Q: Which surface of its target, an ArnR1-like winged helix-turn-helix domain-containing protein from Methanobrevibacter, does this nanobody cover?

Target: MKAVSYIKRSNNRYVLVMNMNGKFKMPSEIASEMDLRINQISAVLSDLKKEDIVTCINEEEKVGRLYKLTDKGLEAYKVIKTNEEIQ

Starting nanobody: QVQLQESGGGLVQAGGSLRLSCAGSGRTGPMEIVAWFRQAPGKEREFVSSIHLIRGIPVYRDSVKGRFTIARDNAANAVYLQMNSLKPEDTAVYYCAADFADLPGTYWGQGTQVTVSS

Folding the sequences together gives this model.
Amino acid sequence: MKAVSYIKRSNNRYVLVMNMNGKFKMPSEIASEMDLRINQISAVLSDLKKEDIVTCINEEEKVGRLYKLTDKGLEAYKVIKTNEEIQ
Amino acid sequence: QVQLQESGGGLVQAGGSLRLSCAGSGRTGPMEIVAWFRQAPGKEREFVSSIHLIRGIPVYRDSVKGRFTIARDNAANAVYLQMNSLKPEDTAVYYCAADFADLPGTYWGQGTQVTVSS
Repeated sequence: MKAVSYIKRSNNRYVLVMNMNGKFKMPSEIASEMDLRINQISAVLSDLKKEDIVTCINEEEKVGRLYKLTDKGLEAYKVIKTNEEIQ
Repeated sequence: QVQLQESGGGLVQAGGSLRLSCAGSGRTGPMEIVAWFRQAPGKEREFVSSIHLIRGIPVYRDSVKGRFTIARDNAANAVYLQMNSLKPEDTAVYYCAADFADLPGTYWGQGTQVTVSS
């Protein structure tokens, strides 16, 4: 499944990816930005991680985990952003 | 235009100390998150430490806890990594990465070599 399509088919996946804006994010920051509960964000991050769209840069840590877009995720983000600017 | 610059690397004997610095040039808004990574020859790049400058929360890889300290440099838009009780296994190229509050994306430095001799 192409990453662009996978991201765009879920509002929560789309908003999460676009809010990351190529930055590092903690799940608590994402939850606050999207006004969702932390368990909802964890589920969205898990789905995106399974598709190699996001990764956790410090997985061994129990507190203070940081997520970022993978190269695949960043490429998809740029395609989505470019297409929206044209429109 | 924003560039990150690491400094403070070098050659040190085991048990010694080094202080790395990560500074932004091109003067933009304050850094928001800064992270240090390292890559030894033949190994994948690994996380070392991070700090969320707004929340003031440092995080450390288990193998460096108690030896390394990450903190904001009060003088400028910079973060340092104080590395004490260095071991040969700490030998690597150290990279900083930072997010800036007013910019999208993450910026990376070129890396600075740390070599710990036994």

A: It covers the target's loop from Asn21 to Met26, helical Ser28 and Glu29, and a second stretch from Ile57 to Leu66. Numbering is sequential along each chain, not an antibody scheme. All structures and effects here are computed predictions, with no binding measurements behind them.

Q: Is the variant with I33N in CDR1 and H52N in CDR2 worse at binding than the parent sequence, the best design so far?

A: Yes, it is predicted to be worse. The binder's Ile33 rests against target Phe24 and Leu66, while its His52 touches Met26 and hydrogen-bonds to Glu29. The variant has no reliable placement. Small, polar asparagines may cover these greasy side chains poorly.

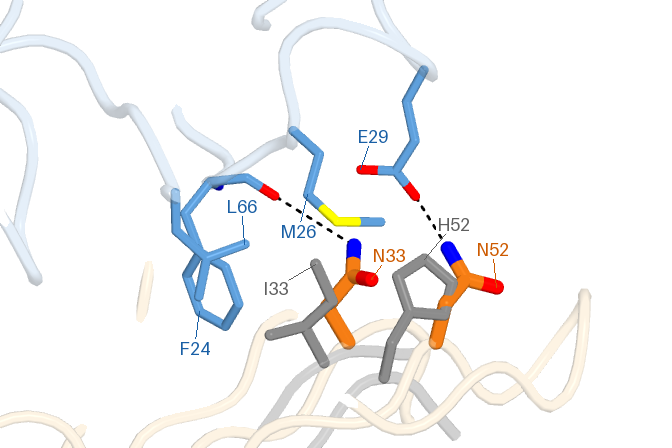
I33N and H52N near target Phe24, Met26, Glu29 and Leu66, with old side chains gray, new ones orange and the target blue. Throughout, dashed lines are the polar contacts of just the one model drawn; the discussion ignores those that don't recur across predictions.

Q: Would D99S with F100Q, both in CDR3, strengthen the grip?

A: No, the predicted grip weakens. Asp99 lies against target Lys23 and hydrogen-bonds to Phe24's backbone, and Phe100's backbone bonds to Lys23. The variant's position is uncertain. Serine may be too short to replace aspartate, though F100Q could also be responsible.

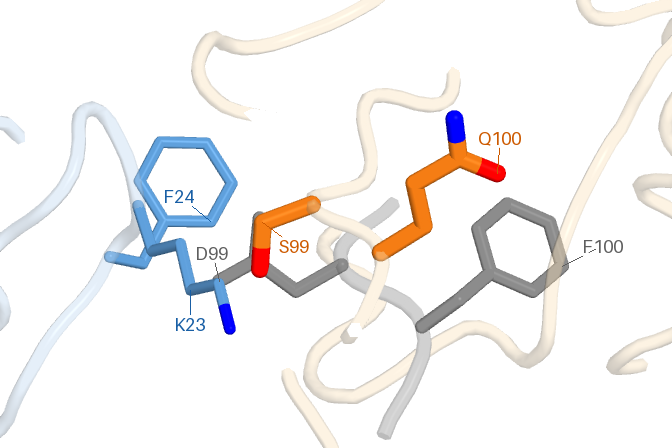
D99S and F100Q beside target Lys23 and Phe24.

Q: Would you keep or drop A35G in CDR1 with A101S in CDR3?

A: Drop it; modelled binding suffers. These alanines only graze target Phe24 and Lys23, respectively, yet the variant finds no convincing fit. Such slight contacts don't explain the loss, though glycine might loosen the nanobody's fold.

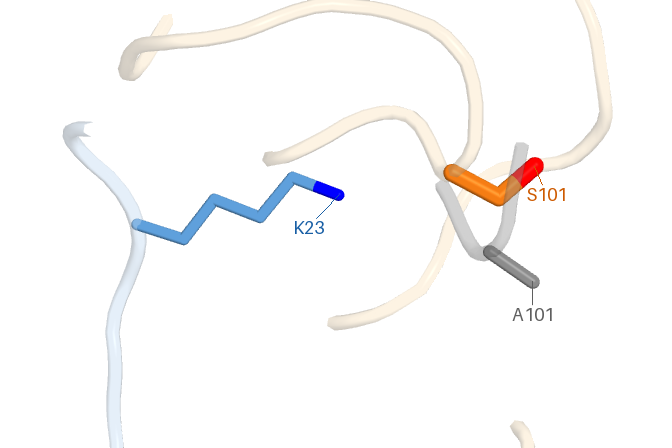
A101S next to target Lys23.

Q: Is E32D, in CDR1, worse than the parent sequence?

A: No, it is predicted to be about equivalent, and the parent stays. Glu32 forms a salt bridge with target Lys23 but sits near the like-charged Glu29. The shorter aspartate only brushes Lys23, so the bridge may be dispensable, or offset by that repulsion.

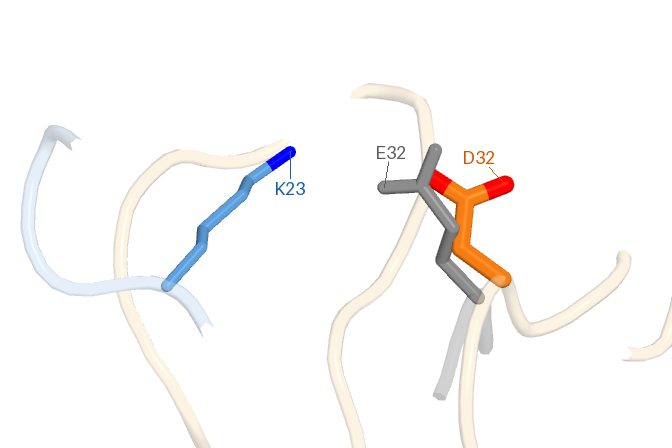
E32D beside target Lys23.

Q: Would R55T with V59K, in CDR2, tighten the hold?

A: No, the computed hold is weaker. Arg55 lies along target Met26 and hydrogen-bonds to Ser28, while Val59 meets Glu61 and Gly64. No dependable complex emerges. Threonine lacks arginine's reach, and lysine may fit poorly in valine's place despite the acid nearby.

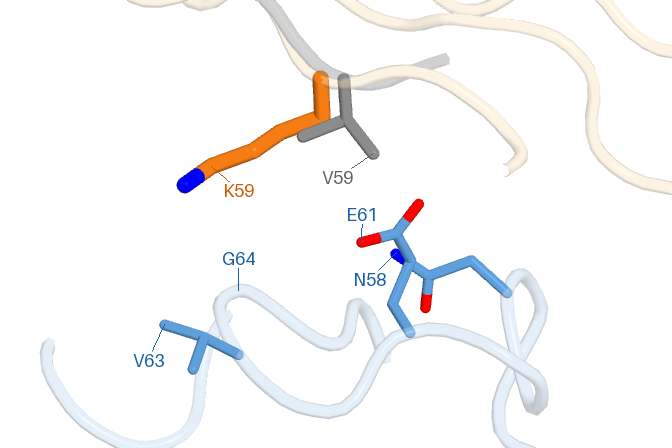
V59K among target Asn58, Glu61, Val63 and Gly64.

Q: Keep or drop R55E in CDR2 with T106K in CDR3?

A: Drop it; predicted binding falls. Thr106 sits against target Phe24 and hydrogen-bonds to Gly22's backbone, and the variant cannot be placed with confidence. Glu55 could repel target Glu29, and Lys106 could repel target Lys23, but their effects aren't separable here.

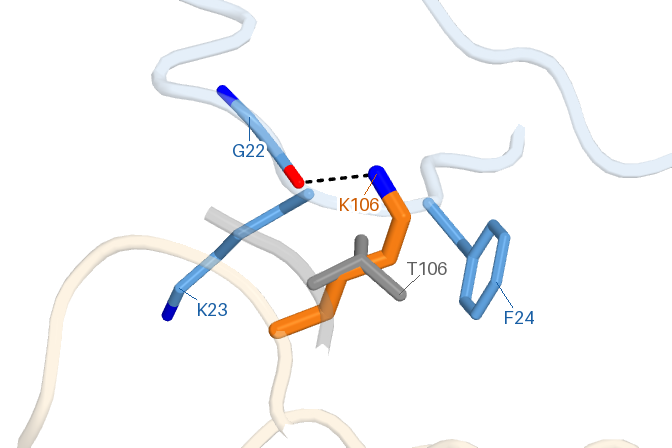
T106K near target Gly22, Lys23 and Phe24.

Q: Is T106N worse than the parent sequence?

A: No, the prediction is about the same, so the parent stands. Asparagine, also small and polar, preserves threonine's bonds to target Gly22 and its contact with Phe24. Elsewhere, binder Asp99 gains contact with Phe24, while framework Lys65 loses its salt bridge to target Glu61.

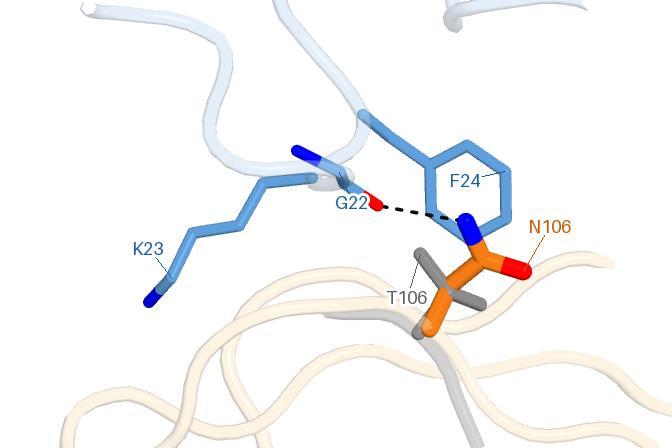
T106N beside target Gly22, Lys23 and Phe24.

Q: Would T106I strengthen the grip?

A: Yes, predicted binding strengthens greatly, and this becomes the parent sequence. Isoleucine gives up threonine's hydrogen bonds to target Gly22 but nestles against Lys23, Phe24 and the strand residue Lys68. The aromatic ring and the lysines' hydrocarbon stems probably suit a branched, nonpolar group. The gain comes even though binder Val59 and Lys65 lose touch with target Glu61, and Leu103 loses its backbone bond to Lys23.

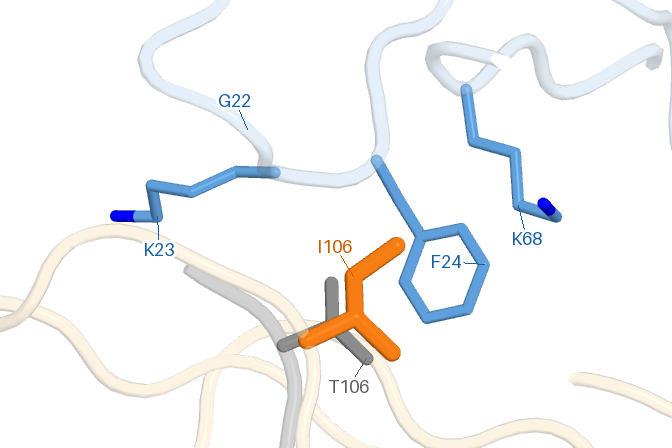
T106I among target Gly22, Lys23, Phe24 and Lys68.

Q: Would you keep I106K?

A: Drop it; modelled binding suffers badly. Isoleucine's snug fit gives way to an unresolved complex. A positive charge between target Lys23 and Lys68 is probably unwelcome, which agrees with the earlier variant carrying Lys106.

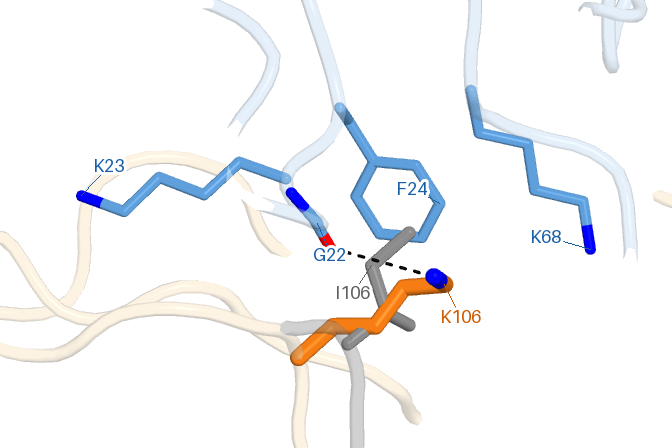
I106K near target Gly22, Lys23, Phe24 and Lys68.

Q: Is E32N in CDR1 with A97L in CDR3 worse than the parent?

A: Yes, far worse in the prediction. Asn32 loses the salt bridge to target Lys23, while Leu97 touches Phe24 as alanine does. The contacts that T106I gave up at Glu61 and Lys23 return, to no avail. Since Asp32 is tolerated, losing the negative charge or crowding Phe24 seems likelier to matter than losing the bridge itself.

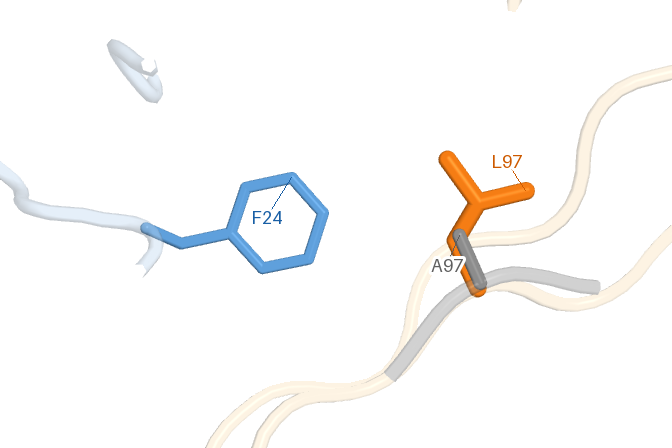
A97L beside target Phe24.

Q: Would F100Y, in CDR3, improve the hold?

A: No, computed binding stays roughly where it was, and the parent is unchanged. Both residues bond to target Lys23 through their backbone, so the added hydroxyl apparently has little to do.

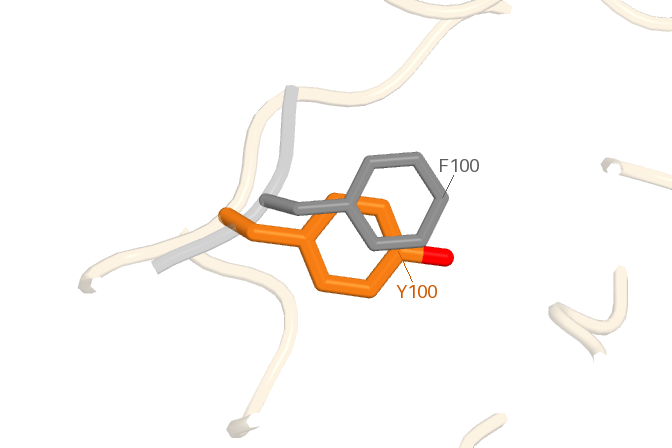
F100Y, with no target residue close enough to draw.

Q: Keep or drop F100L with G105S, both in CDR3?

A: Drop it; predicted binding declines sharply. Leu100 retains the backbone bond to target Lys23. Gly105's backbone bond to Asn21 disappears, however, and serine only skims Asn21 and Gly22. The loop may need glycine's flexibility, though losing the ring at 100 could also contribute.

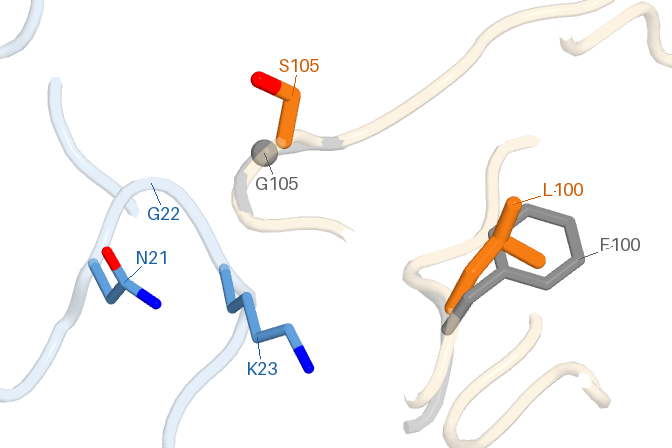
G105S and F100L near target Asn21, Gly22 and Lys23.

Q: Is D99Y, in CDR3, worse than the parent sequence?

A: Yes, it is predicted to be much worse. Asp99 tucks against target Lys23 and Phe24 and bonds to the latter's backbone, whereas the tyrosine variant has no trustworthy placement. Its ring is probably too bulky for this close approach.

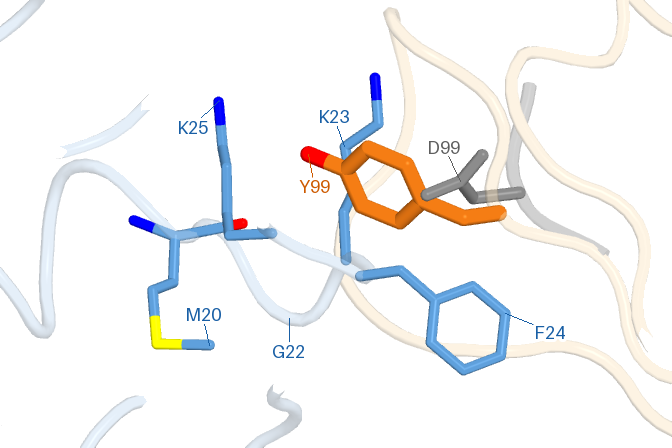
D99Y laid onto the parent's pose, near target Met20, Gly22, Lys23, Phe24 and Lys25.

Q: Would I33V, in CDR1, strengthen binding?

A: No, expected binding hardly moves, so Ile33 stays. Valine, one carbon smaller, still meets target Phe24 but no longer reaches Leu66. That suggests Phe24 is the more important partner.

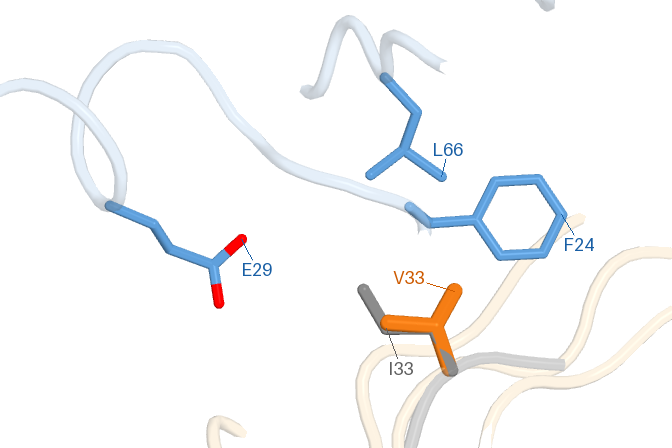
I33V near target Phe24, Glu29 and Leu66.

Q: Would you keep P58T in CDR2 with D99N in CDR3?

A: Keep it; predicted binding improves, making this the parent sequence. Neither proline nor threonine at 58 has a lasting target contact. Asn99 retains aspartate's contacts with target Lys23 and Phe24, including the backbone bond, so the charge seems unnecessary. Binder Ala35, His52 and Arg55 also pick up contacts with Phe24, Glu29 and Ser28, respectively. Either a reshaped CDR2 or the neutral amide could account for the gain.

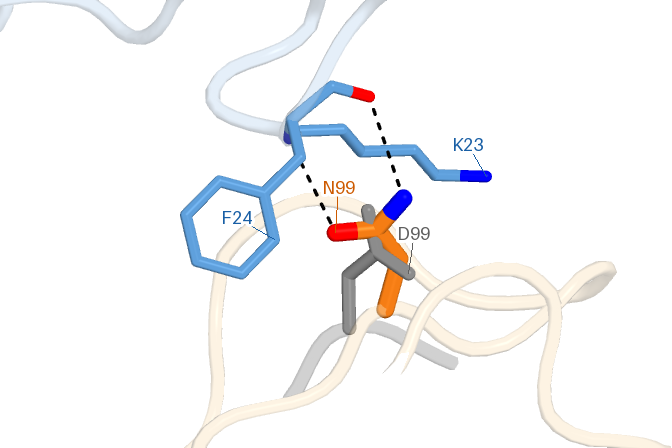
D99N beside target Lys23 and Phe24.

Q: Is I106M worse than the parent?

A: Yes, the model makes it far worse. In this parent, Ile106 has a backbone bond to target Gly22. Methionine preserves that and the contacts with Phe24 and Lys68, but loses Lys23. Being nonpolar seems insufficient without isoleucine's compact, branched shape.

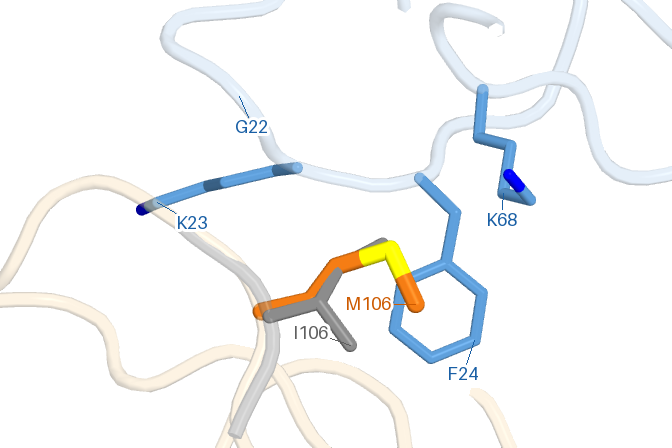
I106M among target Gly22, Lys23, Phe24 and Lys68.

Q: Would A101Y with L103P, in CDR3, strengthen the grip?

A: No, the modelled grip weakens. Tyr101 gains a backbone bond to target Lys23, while Pro103 loses the one this parent's leucine makes. Binder Arg61 gains a salt bridge to target Glu60 and Pro104 meets Asn21, but Asn99 slips off Phe24. Proline's rigidity or tyrosine's bulk may distort the loop.

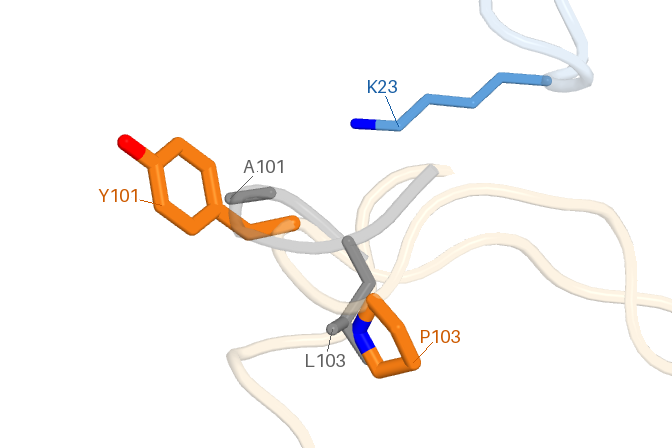
A101Y and L103P near target Lys23.

Q: Keep or drop R55S in CDR2 with G105R in CDR3?

A: Drop it; predicted binding suffers heavily. Serine loses arginine's hydrogen bond to target Ser28 and its contact with Glu29, and the binder's Ile57 leaves target Met26. Arg105 retains the backbone bond to Asn21. The lost contacts point toward R55S, but neither mutation is tested alone.

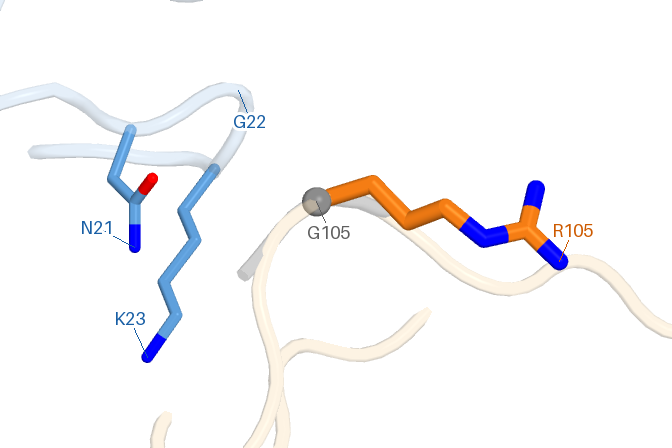
G105R near target Asn21, Gly22 and Lys23.

Q: Which design comes out best overall?

A: The one carrying P58T, D99N and T106I. It is predicted to bind far better than the starting nanobody, with moderate confidence in the interface.

Final nanobody: QVQLQESGGGLVQAGGSLRLSCAGSGRTGPMEIVAWFRQAPGKEREFVSSIHLIRGITVYRDSVKGRFTIARDNAANAVYLQMNSLKPEDTAVYYCAANFADLPGIYWGQGTQVTVSS

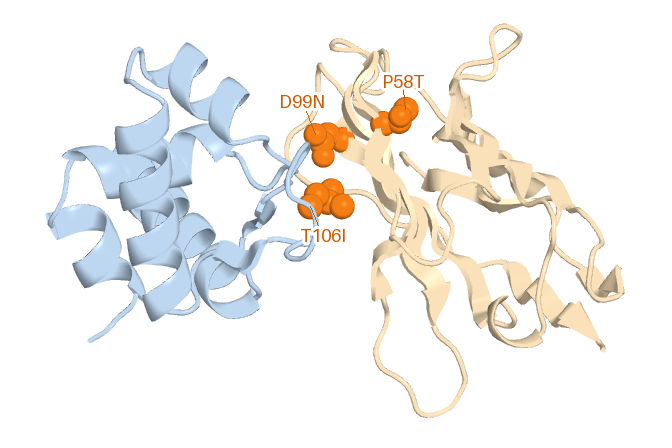
The final complex, with the target pale blue, the binder pale orange and the changed side chains as orange spheres.

Q: What does this target want from a binder?

A: The predictions favor a close fit around the target's Lys23 and Phe24. The clearest preference is branched, nonpolar isoleucine at binder position 106, which also reaches Lys68. Position 99 suits asparagine or aspartate bonding to Phe24's backbone, 33 takes isoleucine or valine, and 100 accepts phenylalanine or tyrosine.

More tentatively, since the evidence comes from paired mutations, they favor keeping an acid at 32, small residues at 35, 97 and 105, Leu103 beside target Lys23, and His52 and Arg55 facing target Ser28 and Glu29. Framework Phe37 and Phe47, never varied, cover target Ile57. The clearest things to avoid are lysine or methionine at 106 and a bulky ring at 99.